# A minibinder against a resolvase/invertase-type recombinase domain

The target is a resolvase/invertase-type recombinase catalytic domain-containing protein from Streptomycetaceae.

Target sequence: MVYVCEPDAVVAGRRAEVCRTHAAHRTWWVVDTVIEEQPGLPLQERPGWQRVRTALAQGEVGIVITWDPATVAAGLEDFQALQASFRSRGAVLVAATGTPEAPPPRHDTTA

Starting binder: SEEARRRLRRYIARLVRKLVRVMRRYGVSEEQIREFLRFARENPDSVDDIEADFFSFLLKVLGPRNRGIVRRIFREL

Computed backbone of the complex, before any changes:
């Protein structure tokens, strides 16, 4: 699933296409694209993000792709914490751009 | 930095070992496990993509009917 969060619809469309191209080059299966309708809201309040959470809970997606870590997190540590939360649900969160090289979260702490 | 890369390589090595153990537990064939290990060795380049690459590769090897098993493998990590 591709998730983009941009107030400019043209920019949102271009970023979604980059995310889809990134997935296609790595042979990841993209089942849906979500363009956020209310990009100014906190993450948990965004209607588009609620669709992502619902799809994860229903087992409809295994991989979620954002444009960059800033799309869904205030900083690197928050993004890594969100990635760890995805792993605990048997899913994976990635960013198509702006990927940090910082050490990953410890894997033995996942439920 | 070089130190961050060493930590990353150790993390990837631990992740691969855990995935192999879980794959054996769920009855994945030794040939499929060897194919996975070859893929892991050939694709060391990105932290953020490595977990998604492993997820996608496991789904390819096990088939889309076994998506629930792939998810359980990742939960056990």
């Amino acid at each position: 699933m591709v998730y983009v969060c941009e107030p400019d619809a043209v920019v949102a469309g271009r970023r979604a296409e980059v995310c889809r191209t990134h997935a296609a080059h790595r042979t990841w299966w993209v089942v849906d694209t979500v363009i956020e309708e209310q990009p100014g809201l906190p993450l948990q309040e965004r209607p588009g993000w609620q669709r992502v959470r619902t799809a994860l809970a229903q087992g409809e997606v295994g991989i979620v792709i954002t444009w960059d870590p800033a799309t869904v997190a205030a900083g690197l540590e928050d993004f890594q914490a969100l990635q760890a939360s995805f792993r605990s649900r048997g899913a994976v969160l990635v960013a198509a751009t702006g990927t940090p090289e910082a050490p990953p979260p410890r894997h033995d702490t996942t439920a | 930095s070089e130190e961050a890369r060493r930590r990353l390589r150790r993390y990837i090595a631990r992740l691969v070992r855990k995935l192999v153990r879980v794959m054996r537990r769920y009855g994945v064939s030794e040939e499929q496990i060897r194919e996975f290990l070859r893929f892991a060795r050939e694709n060391p380049d990105s932290v953020d993509d490595i977990e998604a690459d492993f997820f996608s590769f496991l789904l390819k090897v096990l088939g889309p009917r076994n998506r629930g098993i792939v998810r359980r493998i990742f939960r056990e990590l």

All structures and outcomes here are computed predictions, and none has been checked by experiment.

## Binder helix 3 and the surface around target Trp28

With glutamate in place of Asp49, in the binder's third helix, predicted binding is greatly improved over the start. The aspartate forms a hydrogen bond to target His22 and a salt bridge with Arg26, and rests against Arg26 and Trp28. Glutamate keeps all of this and also packs against His22, so its extra methylene probably gives the same charge a more comfortable reach. This variant becomes the reference, the design on which the next mutation is made.

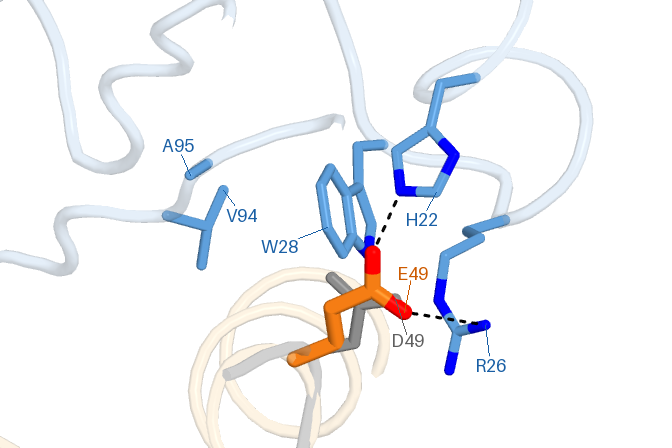
Glutamate in place of Asp49 near target His22, Arg26 and Trp28, with the old side chain gray, the new one orange and target residues blue. Each close-up shows one of several predicted models, with close polar atoms joined by dashes; some don't hold up in repeat predictions, and the text doesn't count them.

Glutamate in place of Asp53, a turn along the helix, outperforms the reference in silico. The hydrogen bond to target Trp28 survives, but the salt bridge with Arg26 goes, and binder Glu49 loses its packing on both. In exchange, binder Phe39 meets target Arg26, binder Asp48 meets target Val94, and binder Lys60 hydrogen-bonds to target Thr27. The gain seems to come from this wider resettling, and the reference now carries both glutamates.

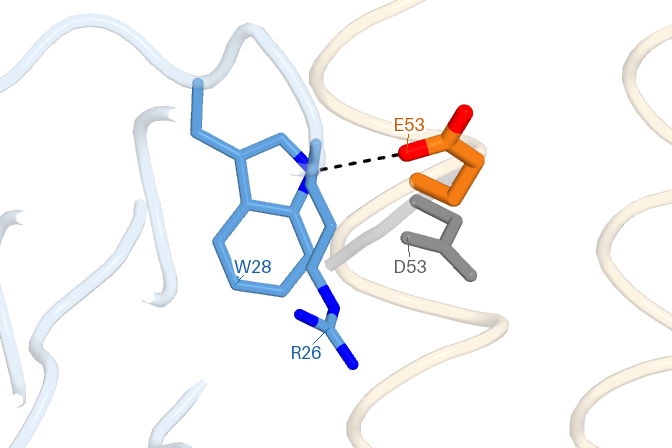
Glutamate in place of Asp53, with target Arg26 and Trp28.

Phenylalanine in place of Ala52 sharply reduces predicted binding. The binder's alanine lies against target Trp28 and the strand residue Ile63, and the variant has no reliably modelled position on the target. A methyl group apparently fits where a ring cannot, so alanine stays.

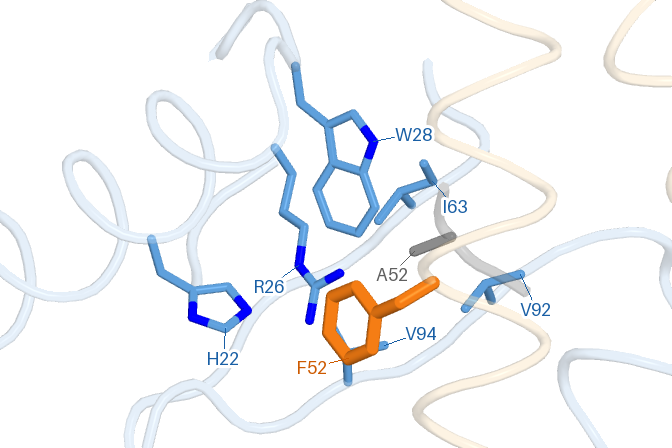
Phenylalanine in place of Ala52, with target Trp28, Ile63, Val92 and Val94.

## Binder helices 3 and 4 along the target's loops

With tyrosine in place of Arg75, in binder helix 4, the variant badly underperforms in silico. The arginine lies across target Ser88, Arg89 and Gly90, where a helix runs into a loop. Tyrosine leaves the binding geometry uncertain, perhaps because a rigid ring adapts poorly to that turn, and is dropped.

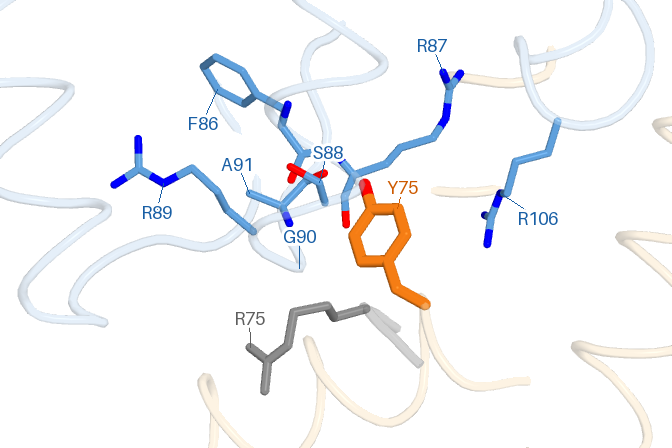
Tyrosine in place of Arg75, laid onto the reference pose near target Ser88, Arg89 and Gly90.

Phenylalanine in place of Ser56, in binder helix 3, reduces predicted binding. Serine only grazes target Thr27 and Trp28, whereas the ring packs against both and reaches Trp29. However, binder Arg71 loses its packing on target Leu56, suggesting that bulk here shifts the binder at a cost elsewhere. Serine is retained.

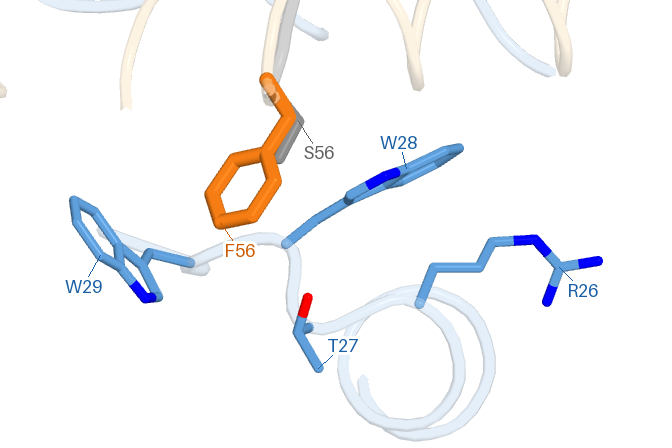
Phenylalanine in place of Ser56, with target Thr27, Trp28 and Trp29.

Alanine in place of Arg75 leaves predicted binding essentially unchanged. It makes only glancing contact with target residues Arg87 to Gly90, so the arginine's packing appears dispensable. The tyrosine result therefore more likely reflects what was added than what was removed. The reference keeps its arginine.

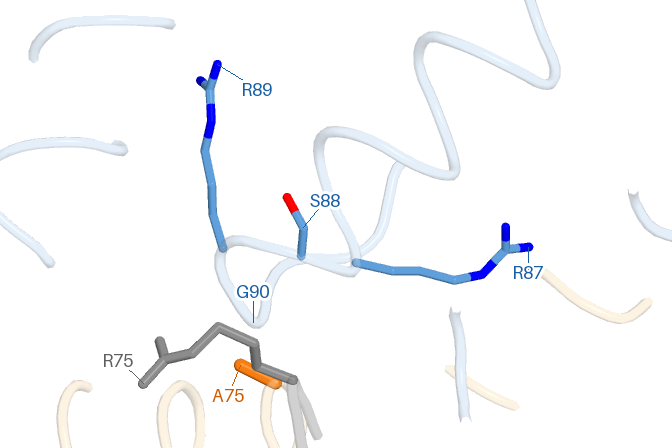
Alanine in place of Arg75, with target Arg87, Ser88, Arg89 and Gly90.

Arginine in place of Lys60, in binder helix 3, falls far below the reference in silico. Both side chains are positive and both hydrogen-bond to target Thr27, so the contacts do not explain the loss. Lysine stays.

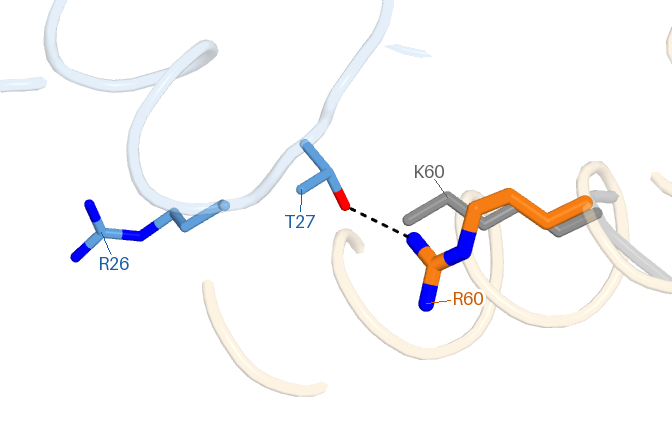
Arginine in place of Lys60, with target Arg26 and Thr27.

With isoleucine in place of Phe74, in binder helix 4, predicted binding is greatly reduced. The ring spans target Arg87, Gly90, Ala91 and Val92, while isoleucine reaches only Arg87 and Gly90. Binder Arg67 and Arg71 also lose their packing on target Val61 and Leu56, respectively. A branched side chain seems unable to cover this patch as the flat ring does, and the mutation is discarded.

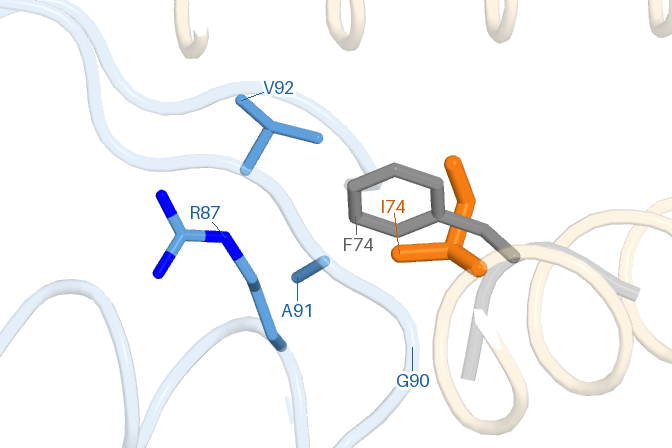
Isoleucine in place of Phe74, with target Arg87, Gly90, Ala91 and Val92.

Glutamate in place of Arg67, earlier in the same helix, underperforms by a wide margin in silico. The arginine rests on target loop residues Glu60 and Val61, and the variant cannot be docked with confidence. Putting an acid beside Glu60 plausibly turns attraction into repulsion, so arginine remains.

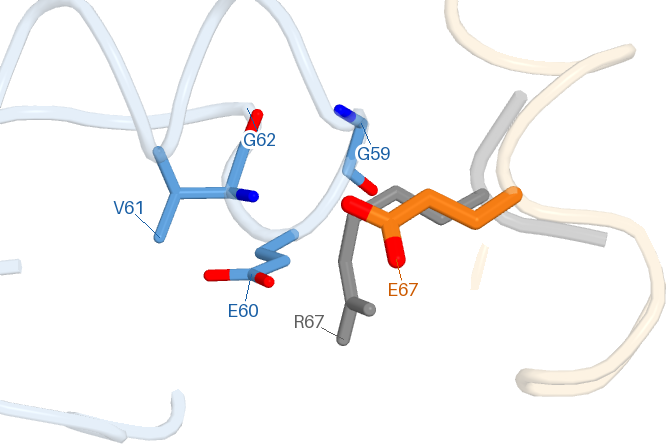
Glutamate in place of Arg67, laid onto the reference pose near target Glu60 and Val61.

Arginine in place of Phe57, in binder helix 3, improves predicted binding. Neither residue makes lasting contact with the target, but nearby binder Lys60 gains a hydrogen bond to the backbone of target Thr27. The effect is presumably indirect, perhaps through how the helix sits. Arg57 joins the two glutamates in the reference.

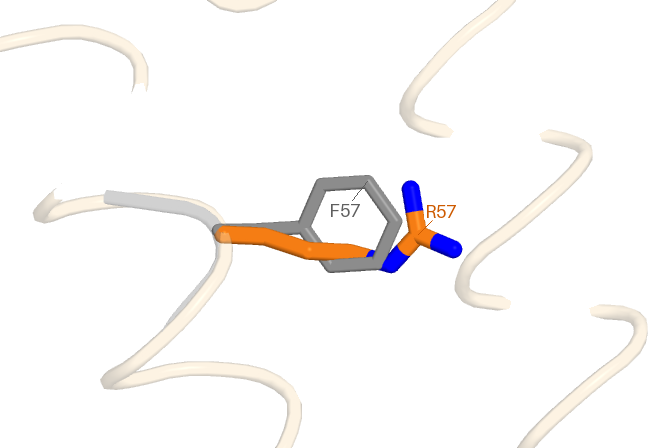
Arginine in place of Phe57, with no target residue close enough to be drawn.

## Binder helix 4 around target Gly90

With glutamate in place of Arg71, predicted binding is sharply reduced. The binder's arginine hydrogen-bonds to the backbone of target Leu56, Val61 and Arg89 and packs on Gly90. Glutamate keeps only the Gly90 contact, as expected of a group that cannot donate to backbone carbonyls. Binder Ala52 picks up target Val92, but binder Arg67 loses target Val61. The variant is set aside.

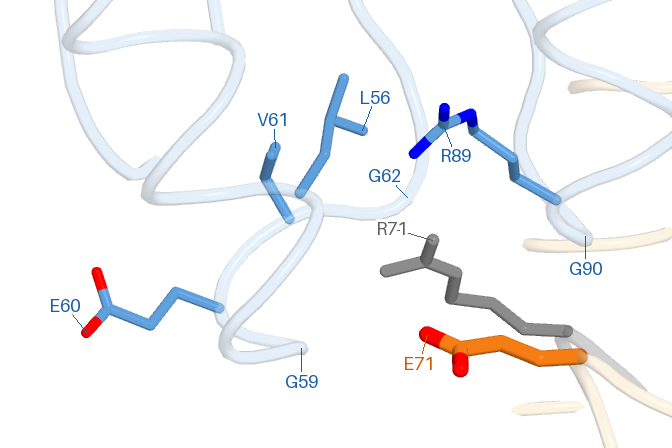
Glutamate in place of Arg71, with target Leu56, Val61, Arg89 and Gly90.

Valine in place of Phe74 underperforms the reference in silico. It touches only target Gly90, giving up Arg87, Ala91 and Val92. Both branched replacements thus argue for keeping the broad ring, although the lost coverage does not explain why the smaller valine costs less than isoleucine.

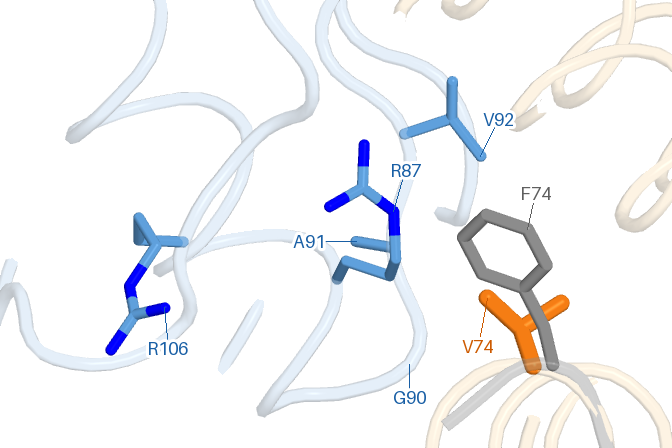
Valine in place of Phe74, with target Arg87, Gly90, Ala91 and Val92.

Leucine in place of Arg71 greatly reduces predicted binding, and no dependable complex emerges. Leucine carries no negative charge, yet like glutamate it cannot supply the hydrogen bonds to the target backbone. Their loss is the likely common cause, and arginine is kept.

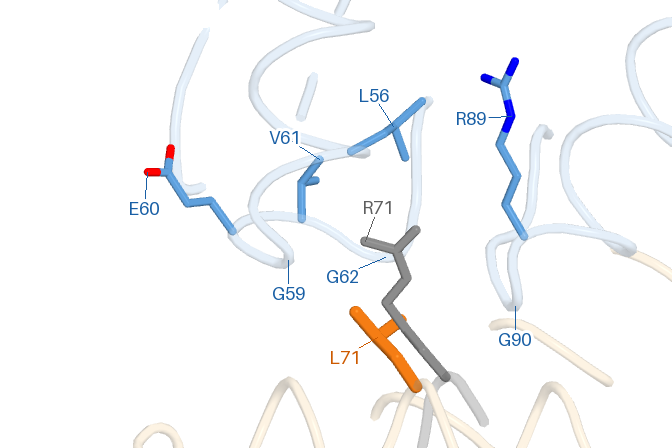
Leucine in place of Arg71, with target Leu56, Val61, Arg89 and Gly90.

For glutamate in place of Arg75, predicted binding is heavily reduced. The arginine's packing on target Ser88 and Arg89 gives way to an uncertain placement of the whole binder. Since alanine is tolerated, the acid itself is the likely problem, even with target Arg87 and Arg89 close by. The contacts do not show why, and the reference stands.

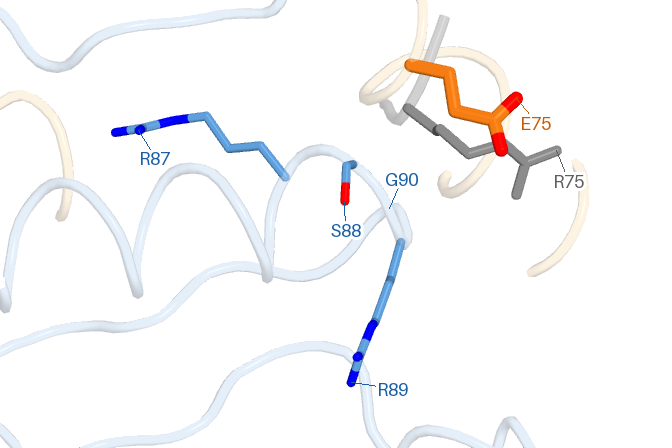
Glutamate in place of Arg75, laid onto the reference pose near target Arg87, Ser88 and Arg89.

## Binder helices 3 and 1, from target Trp28 to the tail

Isoleucine in place of Ala52 strongly underperforms in silico. Where the binder's alanine nestles against target Trp28 and Ile63, isoleucine, like phenylalanine, yields no trustworthy arrangement. Both are hydrophobic, which points to size as the limit. Alanine stays.

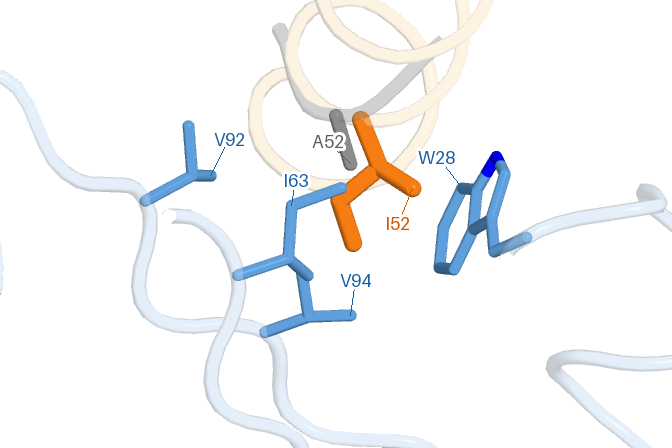
Isoleucine in place of Ala52, laid onto the reference pose near target Trp28 and Ile63.

With phenylalanine in place of Leu8, in binder helix 1, predicted binding is about the same. Leucine just brushes target Glu101, while the ring packs on Ala102 and binder Tyr11 gains contact with target Pro105. This proline-rich tail may be too mobile to reward extra packing, and the mutation is not carried forward.

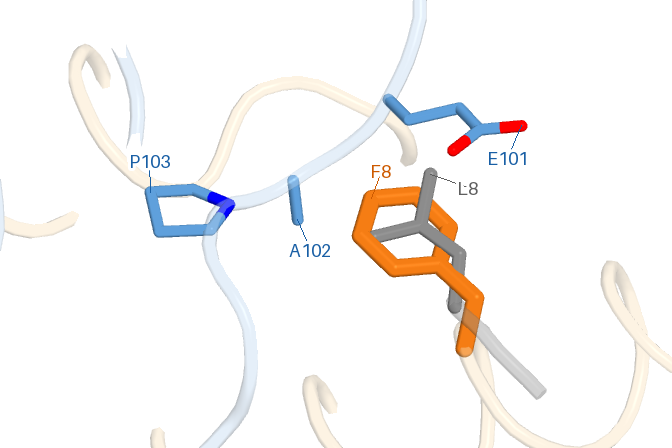
Phenylalanine in place of Leu8, with target Glu101, Ala102 and Pro103.

Phenylalanine in place of Glu49 reduces predicted binding. The ring packs on target His22, Trp28 and Val94 but forfeits the His22 hydrogen bond and the Arg26 salt bridge. Binder Asp48 gains a hydrogen bond to target Thr99, and binder Ser56 replaces Lys60 in bonding to the target's Thr27 backbone. These gains apparently cannot make up for the acid's polar contacts, so glutamate is retained.

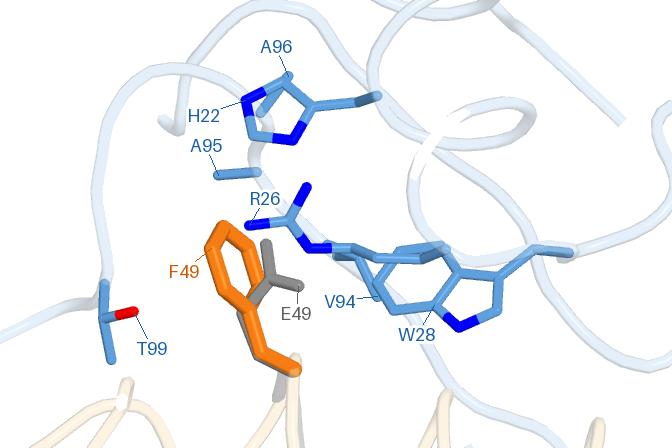
Phenylalanine in place of Glu49, with target His22, Arg26, Trp28 and Val94.

## The whole interface

The best design overall has glutamate in place of both Asp49 and Asp53, and arginine in place of Phe57. It far outperforms the start in silico, and its interface is predicted with confidence.

Final binder: SEEARRRLRRYIARLVRKLVRVMRRYGVSEEQIREFLRFARENPDSVDEIEAEFFSRLLKVLGPRNRGIVRRIFREL

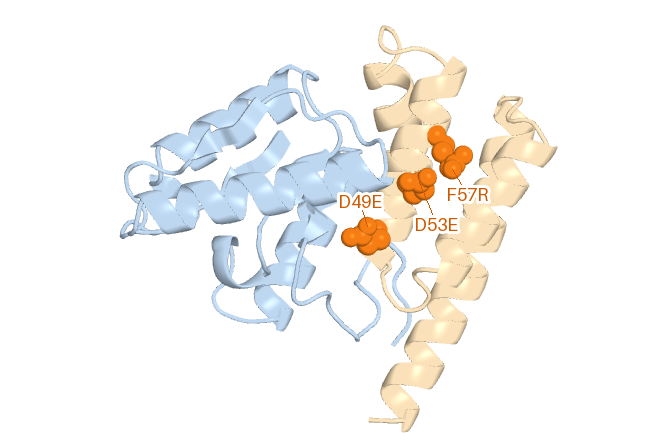
The final complex, with the target pale blue, the binder pale orange and the side chains that differ from the start as orange spheres.

The predictions favor a binder that grips this target through helices 3 and 4. On helix 3, they favor glutamate at 49 for target His22 and Arg26, glutamate at 53 for Trp28, and a small residue at 52 against Trp28 and Ile63. Serine is preferred to phenylalanine at 56, arginine to phenylalanine just off the interface at 57, and lysine to arginine at 60, beside target Thr27. Binder Glu51 pairs with target Arg87 and binder Phe55 covers target Gly62, Ile63 and Val92, though neither position was varied.

On helix 4, the predictions favor arginine at 67 beside target Glu60 and Val61, arginine at 71 to bond with the target backbone, and phenylalanine at 74 across target Arg87 and Gly90 to Val92. Position 75 accepts arginine or alanine. They weigh against bulk at 52 or 56, phenylalanine at 49, leucine at 71, branched aliphatic residues at 74, tyrosine at 75, and glutamate at 67, 71 or 75.